Nanobody design against the probable transcriptional regulator ycf27

The target is the probable transcriptional regulator ycf27 from Cyanobacteriota.

Target sequence: MSKSSFLILIAEDDSRTRQALINSVSAAGYKVIPAVDGQAALERFNAAAGTIDLIILDVLMPRMDGLQVCQIIRETSDVPIIIATVLGSSADRVTGLEMGANDYIVKPFSTKELIARIRSILRRVPSPNASSADRDENEPSSSTCQSPGSQIIKIGQLTIDPVTRKAYRGSHQLRLTEIEFRLIELLANRPGHIFSRGEILQDLWGYDASSAADTKTVDVHISRLRIKLDDHTKDPEFIVTIRGRGYMFLVQK

Starting nanobody, numbered sequentially along the chain: QVQLVESGGGLVQAGGSLRLSCTASGRTSSILQVAWFRQAPGKERDRVSAIYRRSGYTWYHDSVKGRFTISRDNAKNTVYLQMNSLKPEDTAVYYCAALLRTAGGGYRRDYYWGQGTQVTVSS

Folding the sequences together gives this model.
């Protein structure tokens, strides 16, 4: 056990709920920083100086609600954020995703459901600070190749590297969230295929993410991805909407 | 490119006040946050305050909370740090730093640093 545990900030104003979350997440092997409201969450986020790996935010908190916290954090950070809400309206969930949350979970939720969400988001390459980029200028891995997801996808100026989980337009690295990366990876692996919103939900959220069955979630993430690709014009280069059917990655020549 | 110029440092008696200024020039639209750091002799640089460009949210380290105030003047591209009730422990070189959006769409969280200005608080 030479690795540090992931550090999770949990903002929840109800003391019993907050303690239960602390206990559950700690028992799963994570370190936890608690915050009693949105202001405390921002104070602790800033004090941690970039070491927080994931944030769980309750929506309803005094002084500064979880959506405001999410919006402020997103000014300088793409740290993963899960919104925890008792609010059942699809508008509140869409608003949280539009403010930059990575996922949401509806109360009440089980410990297993919460931990599964955390693990799904954190399964990226461990620690960006310890990335092998410092020493692996050309480290060929061995050979037994290849799931289909291991090959670099090059389409026009777009490059998608499933191993490093980085995407580029020309020489510029795109700043994609994990969901956005999975989305472009899914679409670009089958150019010309029309993915329905339901198909995208199933593929991206899997069994553990099935609580996010709202198809508007797909639309929000497609929209954010298009902006980052500079593809939000009426004549898109990469992703086109097929009205009434879903989304398609354009076949490139 | 962004350039940061600090001013306003100097010598002051304990209990006194100073106002530091950080004026940005160049590609200032790339600035996401401006922060003040300080470094005492033999110590690491510590962030003491920050202001977020878009929201205006301000953050303070506990050691300066209630005594220091960060503010901005967008017309002058200037961020201020008002330092009140100064203590000998506040003696340090103070740096303005900017967190910048990378030009290539990639993600880097390196601060761009100013030259620093000395603050000395005598007892």

All structures and binding changes here are computed predictions, not measurements.

Trial 1. The swap is leucine 32 to isoleucine in the binder's CDR1, where leucine grazes target Glu75 and Thr76. Predicted binding is sharply reduced, and the starting design remains the incumbent. The variant cannot be placed reliably on the target. Such light contacts do not explain this, though branching nearer the backbone may disturb the loop.

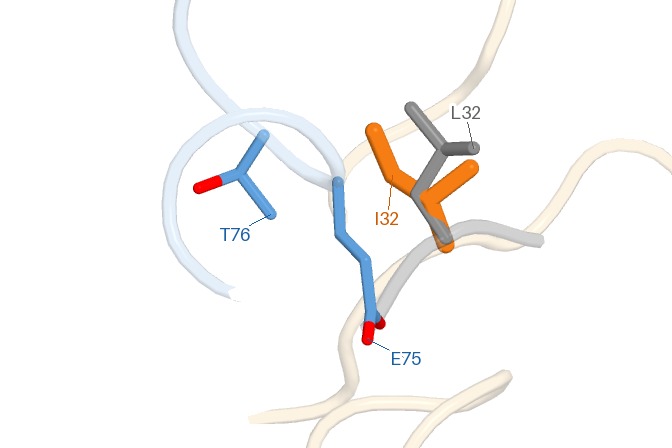
Leucine 32 to isoleucine near target Glu75 and Thr76, with the old side chain gray, the new one orange and target residues blue. In every panel, a dashed line is a polar contact in that particular model; the text follows the consensus of the predictions, so the two can differ.

Trial 2. In CDR3, which meets target Arg175 only faintly at this position, the swap is glycine 106 to leucine. Predicted binding is essentially unchanged, so the incumbent stays. The binder shifts and leucine rests against target Thr76 and Asp78, perhaps too polar a surface to reward a hydrocarbon side chain.

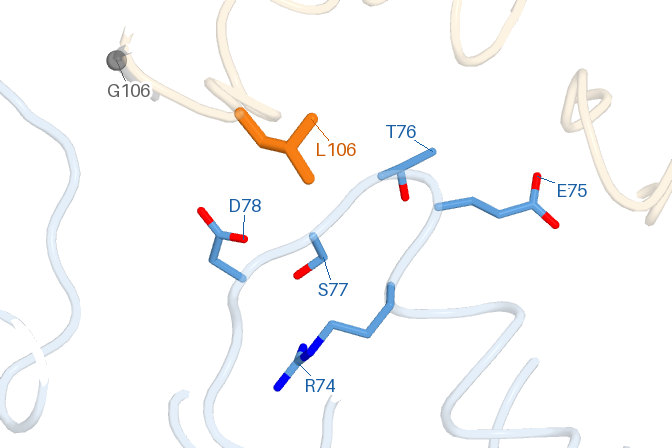
Glycine 106 to leucine near target Thr76, Ser77 and Asp78, with the old binder overlaid on the new pose.

Trial 3. Next comes threonine 102 to lysine, at a CDR3 position with no lasting target contact. The modelled interaction gets stronger, and the variant becomes the incumbent. The pose shifts, but lysine finds no steady partner either, leaving the gain unexplained by its contacts.

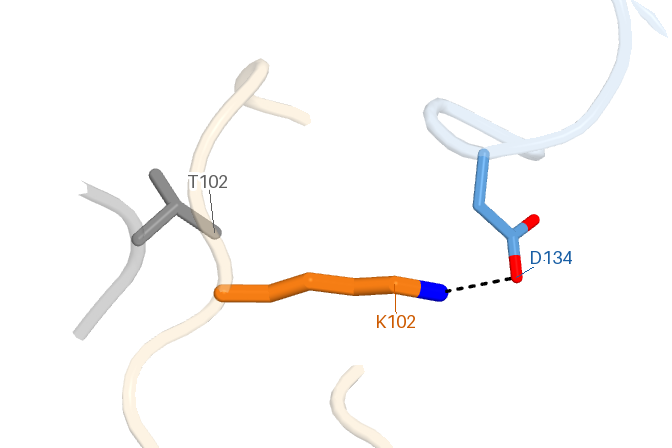
Threonine 102 to lysine, with target Asp134.

Trial 4. This trial pairs glutamine 33 to glutamate in CDR1 with alanine 103 to valine in CDR3. Gln33 brushes target Asn46 and Thr76, while Ala103 has no consistent contact. The pair is expected to enhance affinity, and both swaps enter the incumbent. Glu33 only brushes Thr76, and Val103 leans on target Gln173. Binder Tyr52 gains a hydrogen bond to Thr76 while losing its packing against Asn46. The new contacts may help, but neither swap can be credited alone.

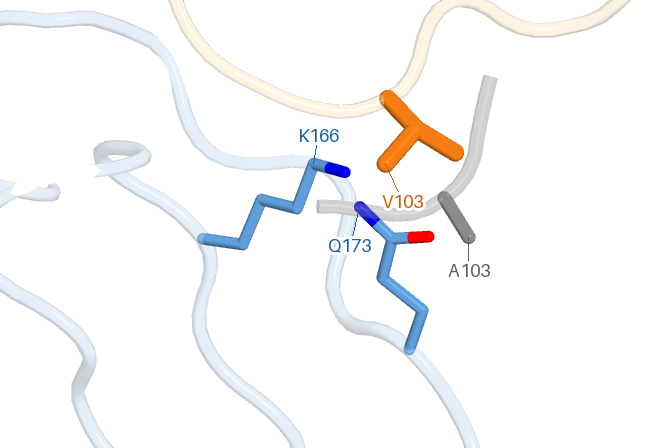
Alanine 103 to valine near target Lys166 and Gln173, with the old binder overlaid on the new pose.

Trial 5. The swaps are tyrosine 52 to phenylalanine in CDR2 and arginine 109 to phenylalanine in CDR3. Tyr52 hydrogen-bonds to target Asn46 and Thr76 and lies against Ile72, Glu75 and Thr76, and Arg109 also hydrogen-bonds to Thr76. The combination is predicted to be severely damaging and is dropped. In a shifted pose, Phe52 keeps the packing and Phe109 lies along target Thr76, Ser77 and Asp78. Neither side chain can make the former hydrogen bonds, a likely cost that cannot be divided between them.

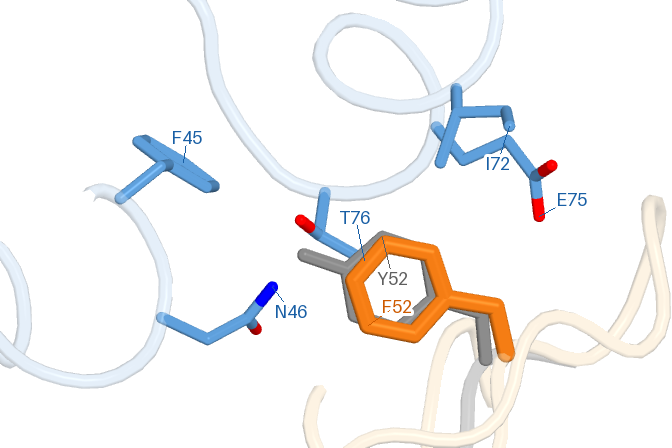
Tyrosine 52 to phenylalanine among target Asn46, Ile72, Glu75 and Thr76.

Trial 6. Here serine 55 to arginine in CDR2 accompanies arginine 109 to methionine. Ser55 hydrogen-bonds to target Glu75 through both backbone and side chain, and Arg109 bonds to Thr76. The modelled interaction gets far weaker, and the incumbent stands. No dependable binding arrangement emerges. Arginine may be too long for serine's place, and methionine lacks a hydrogen-bond donor in its side chain, so either could be responsible.

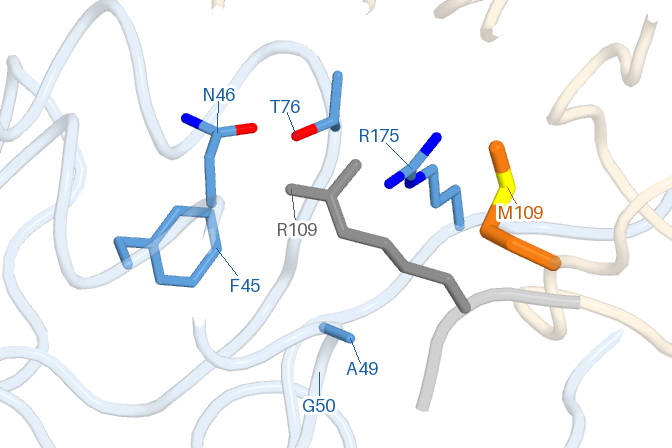
Arginine 109 to methionine near target Asn46, Thr76 and Arg175, with the variant overlaid on the earlier pose.

Trial 7. The swap is glutamate 33 to serine, where glutamate just reaches target Thr76. It is expected to reduce affinity greatly, so Glu33 stays. Serine makes the same faint contact, which leaves the loss unexplained. The longer glutamine and glutamate may support the neighbouring binder loops better.

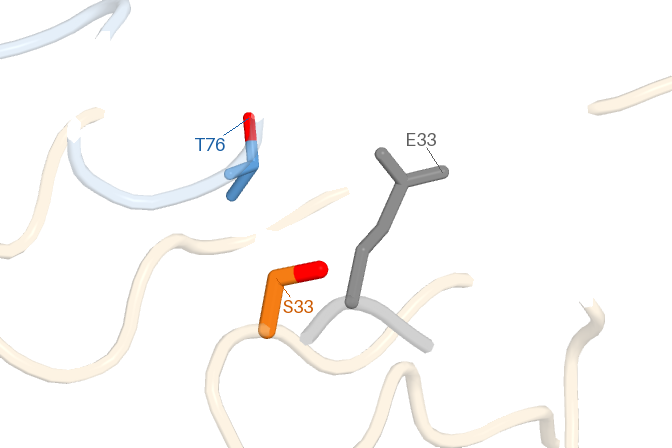
Glutamate 33 to serine beside target Thr76.

Trial 8. The swap tyrosine 52 to glutamate replaces the side chain that bonds to target Asn46 and Thr76 and covers Ile72 and Glu75. Predicted binding is drastically reduced, and the incumbent keeps its tyrosine. The variant's position on the target becomes uncertain. Glutamate probably fails to supply the ring's broad contact, and it would bring negative charge close to Glu75.

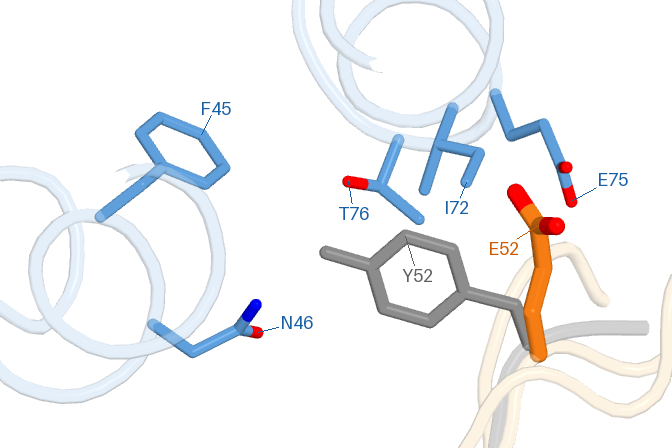
Tyrosine 52 to glutamate among target Asn46, Ile72, Glu75 and Thr76, with the variant overlaid on the earlier pose.

Trial 9. In CDR3, leucine 99 to valine shortens a side chain that sits against target Thr76. This is predicted to be highly damaging, and the incumbent holds. The pose shifts and valine has no stable target contact, although binder Glu33 now presses on Thr76. Valine is probably too short to fill leucine's space.

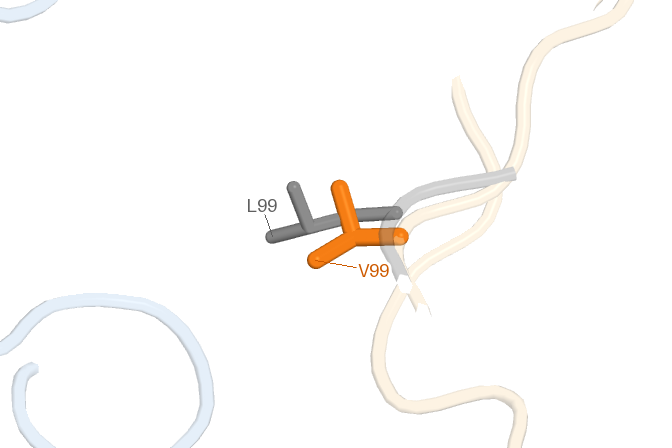
Leucine 99 to valine, with the old binder overlaid on the new pose and no target residue near enough to draw.

Trial 10. The swap is tyrosine 107 to alanine in CDR3, where the ring rests against target Asp78. The change is predicted to be advantageous and joins the incumbent. The binder repositions, and the backbone of Ala107 hydrogen-bonds to that of target Gly50. Binder Lys102 now bonds to the backbone of target Arg74 and lies along Thr76 and Ser77. Removing the ring plausibly lets CDR3 settle close enough for backbone pairing.

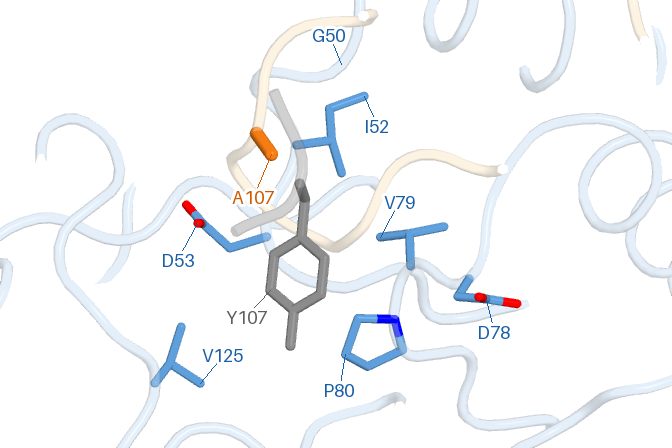
Tyrosine 107 to alanine near target Gly50, Ile52, Asp53 and Asp78.

Trial 11. This trial combines leucine 99 to phenylalanine with valine 103 to phenylalanine. Leu99 contacts target Thr76. Val103 now sits against target Ser77, its backbone bonding to Ser77 and to the backbones of Thr76 and Asp78. The modelled interaction gets weaker, and neither swap is kept. Both rings preserve those contacts, and Phe103 also reaches target Phe45 and Gly50. However, binder Gly106 and Ala107 lose their backbone bonds to target Ile52 and Gly50, suggesting that one or both rings prop the loop away.

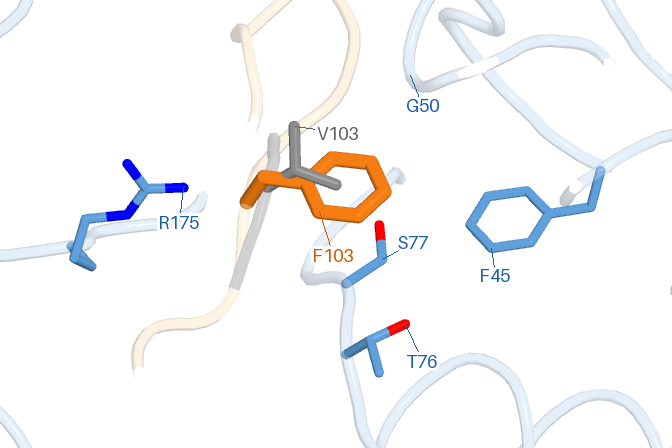
Valine 103 to phenylalanine among target Phe45, Gly50, Thr76 and Ser77.

Trial 12. The swap is serine 55 to lysine, at the residue hydrogen-bonded to target Glu75. A large drop in affinity is expected, so serine stays. The model finds no convincing placement for the variant. Together with the arginine in trial 6, this suggests that a short hydrogen-bonding group fits here better than a long positive one, despite the target's negative charge.

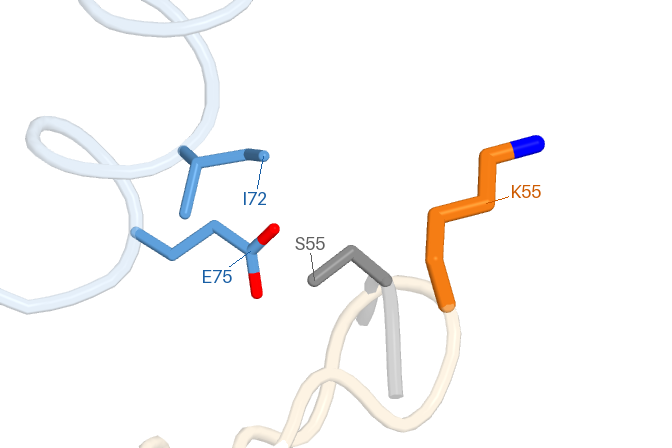
Serine 55 to lysine near target Ile72 and Glu75, with the variant overlaid on the earlier pose.

Trial 13. The swaps are leucine 32 to isoleucine and, in CDR2, tyrosine 57 to arginine. Leu32 skims target Glu75 and Thr76, while Tyr57 covers Leu42 and Ile72. Predicted binding is greatly reduced, leaving the incumbent in place. The complex has no well-defined arrangement. Arginine seems a poor match for that hydrophobic patch, but Ile32 alone had a similar effect in trial 1, so arginine's share is unknown.

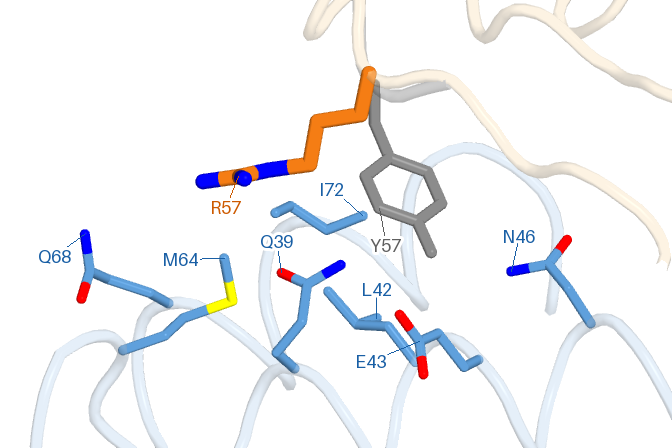
Tyrosine 57 to arginine near target Leu42, Glu43 and Ile72, with the variant overlaid on the earlier pose.

Trial 14. The swap is glycine 106 to alanine, where glycine pairs backbone to backbone with target Ile52. It is predicted to be tolerated without gain, and the incumbent is retained. Alanine only grazes the target from Gly50 to Asp53. The backbone bonds from binder positions 106 and 107 disappear, as does the contact between Lys102 and target Ser77. The contacts do not show why this costs so little, but those bonds appear dispensable.

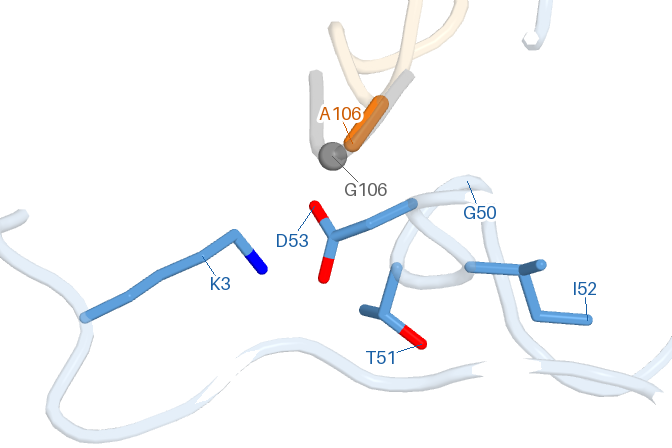
Glycine 106 to alanine beside target Gly50, Thr51, Ile52 and Asp53.

The best design is the incumbent from trial 10, carrying Glu33, Lys102, Val103 and Ala107. Its predicted binding is far stronger than that of the start, and its interface is modelled with confidence.

Final sequence: QVQLVESGGGLVQAGGSLRLSCTASGRTSSILEVAWFRQAPGKERDRVSAIYRRSGYTWYHDSVKGRFTISRDNAKNTVYLQMNSLKPEDTAVYYCAALLRKVGGGARRDYYWGQGTQVTVSS

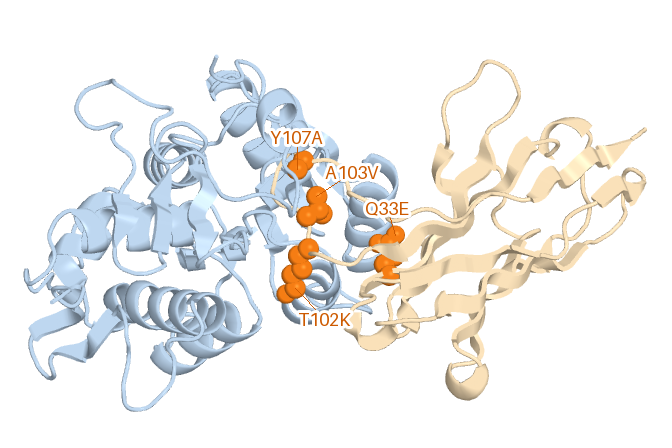
The final complex, with the target pale blue, the binder pale orange and side chains that differ from the start as orange spheres.

The predictions favor a binder that grips the target's helical surface around Asn46, Ile72, Glu75 and Thr76. CDR2 supplies a ring with a hydroxyl at Tyr52, a small hydrogen-bonding side chain at Ser55, backbone bonding from Arg54 to Glu75, and aromatic cover over target Leu42 and Ile72 from Tyr57. Binder Arg47 and Trp59 engage target Asn46, and Lys65 forms a salt bridge with target Glu43, although no trial tests these residues.

In CDR3, the predictions favor Leu99 and the hydrogen-bond donor Arg109 at target Thr76, with Lys102 and Val103 running along target Arg74 to Asp78. A small residue at binder position 107 appears to allow this close approach, while position 106 is more forgiving. The untested binder Arg101 forms a salt bridge with target Asp136 but also lies near the like-charged Arg175.

The predictions argue against isoleucine at binder position 32, serine at 33, glutamate at 52, long positive side chains at 55 and valine at 99. They also disfavor paired phenylalanines at 52 and 109, which sacrifice hydrogen bonds, or at 99 and 103, which add contact yet weaken the modelled interaction.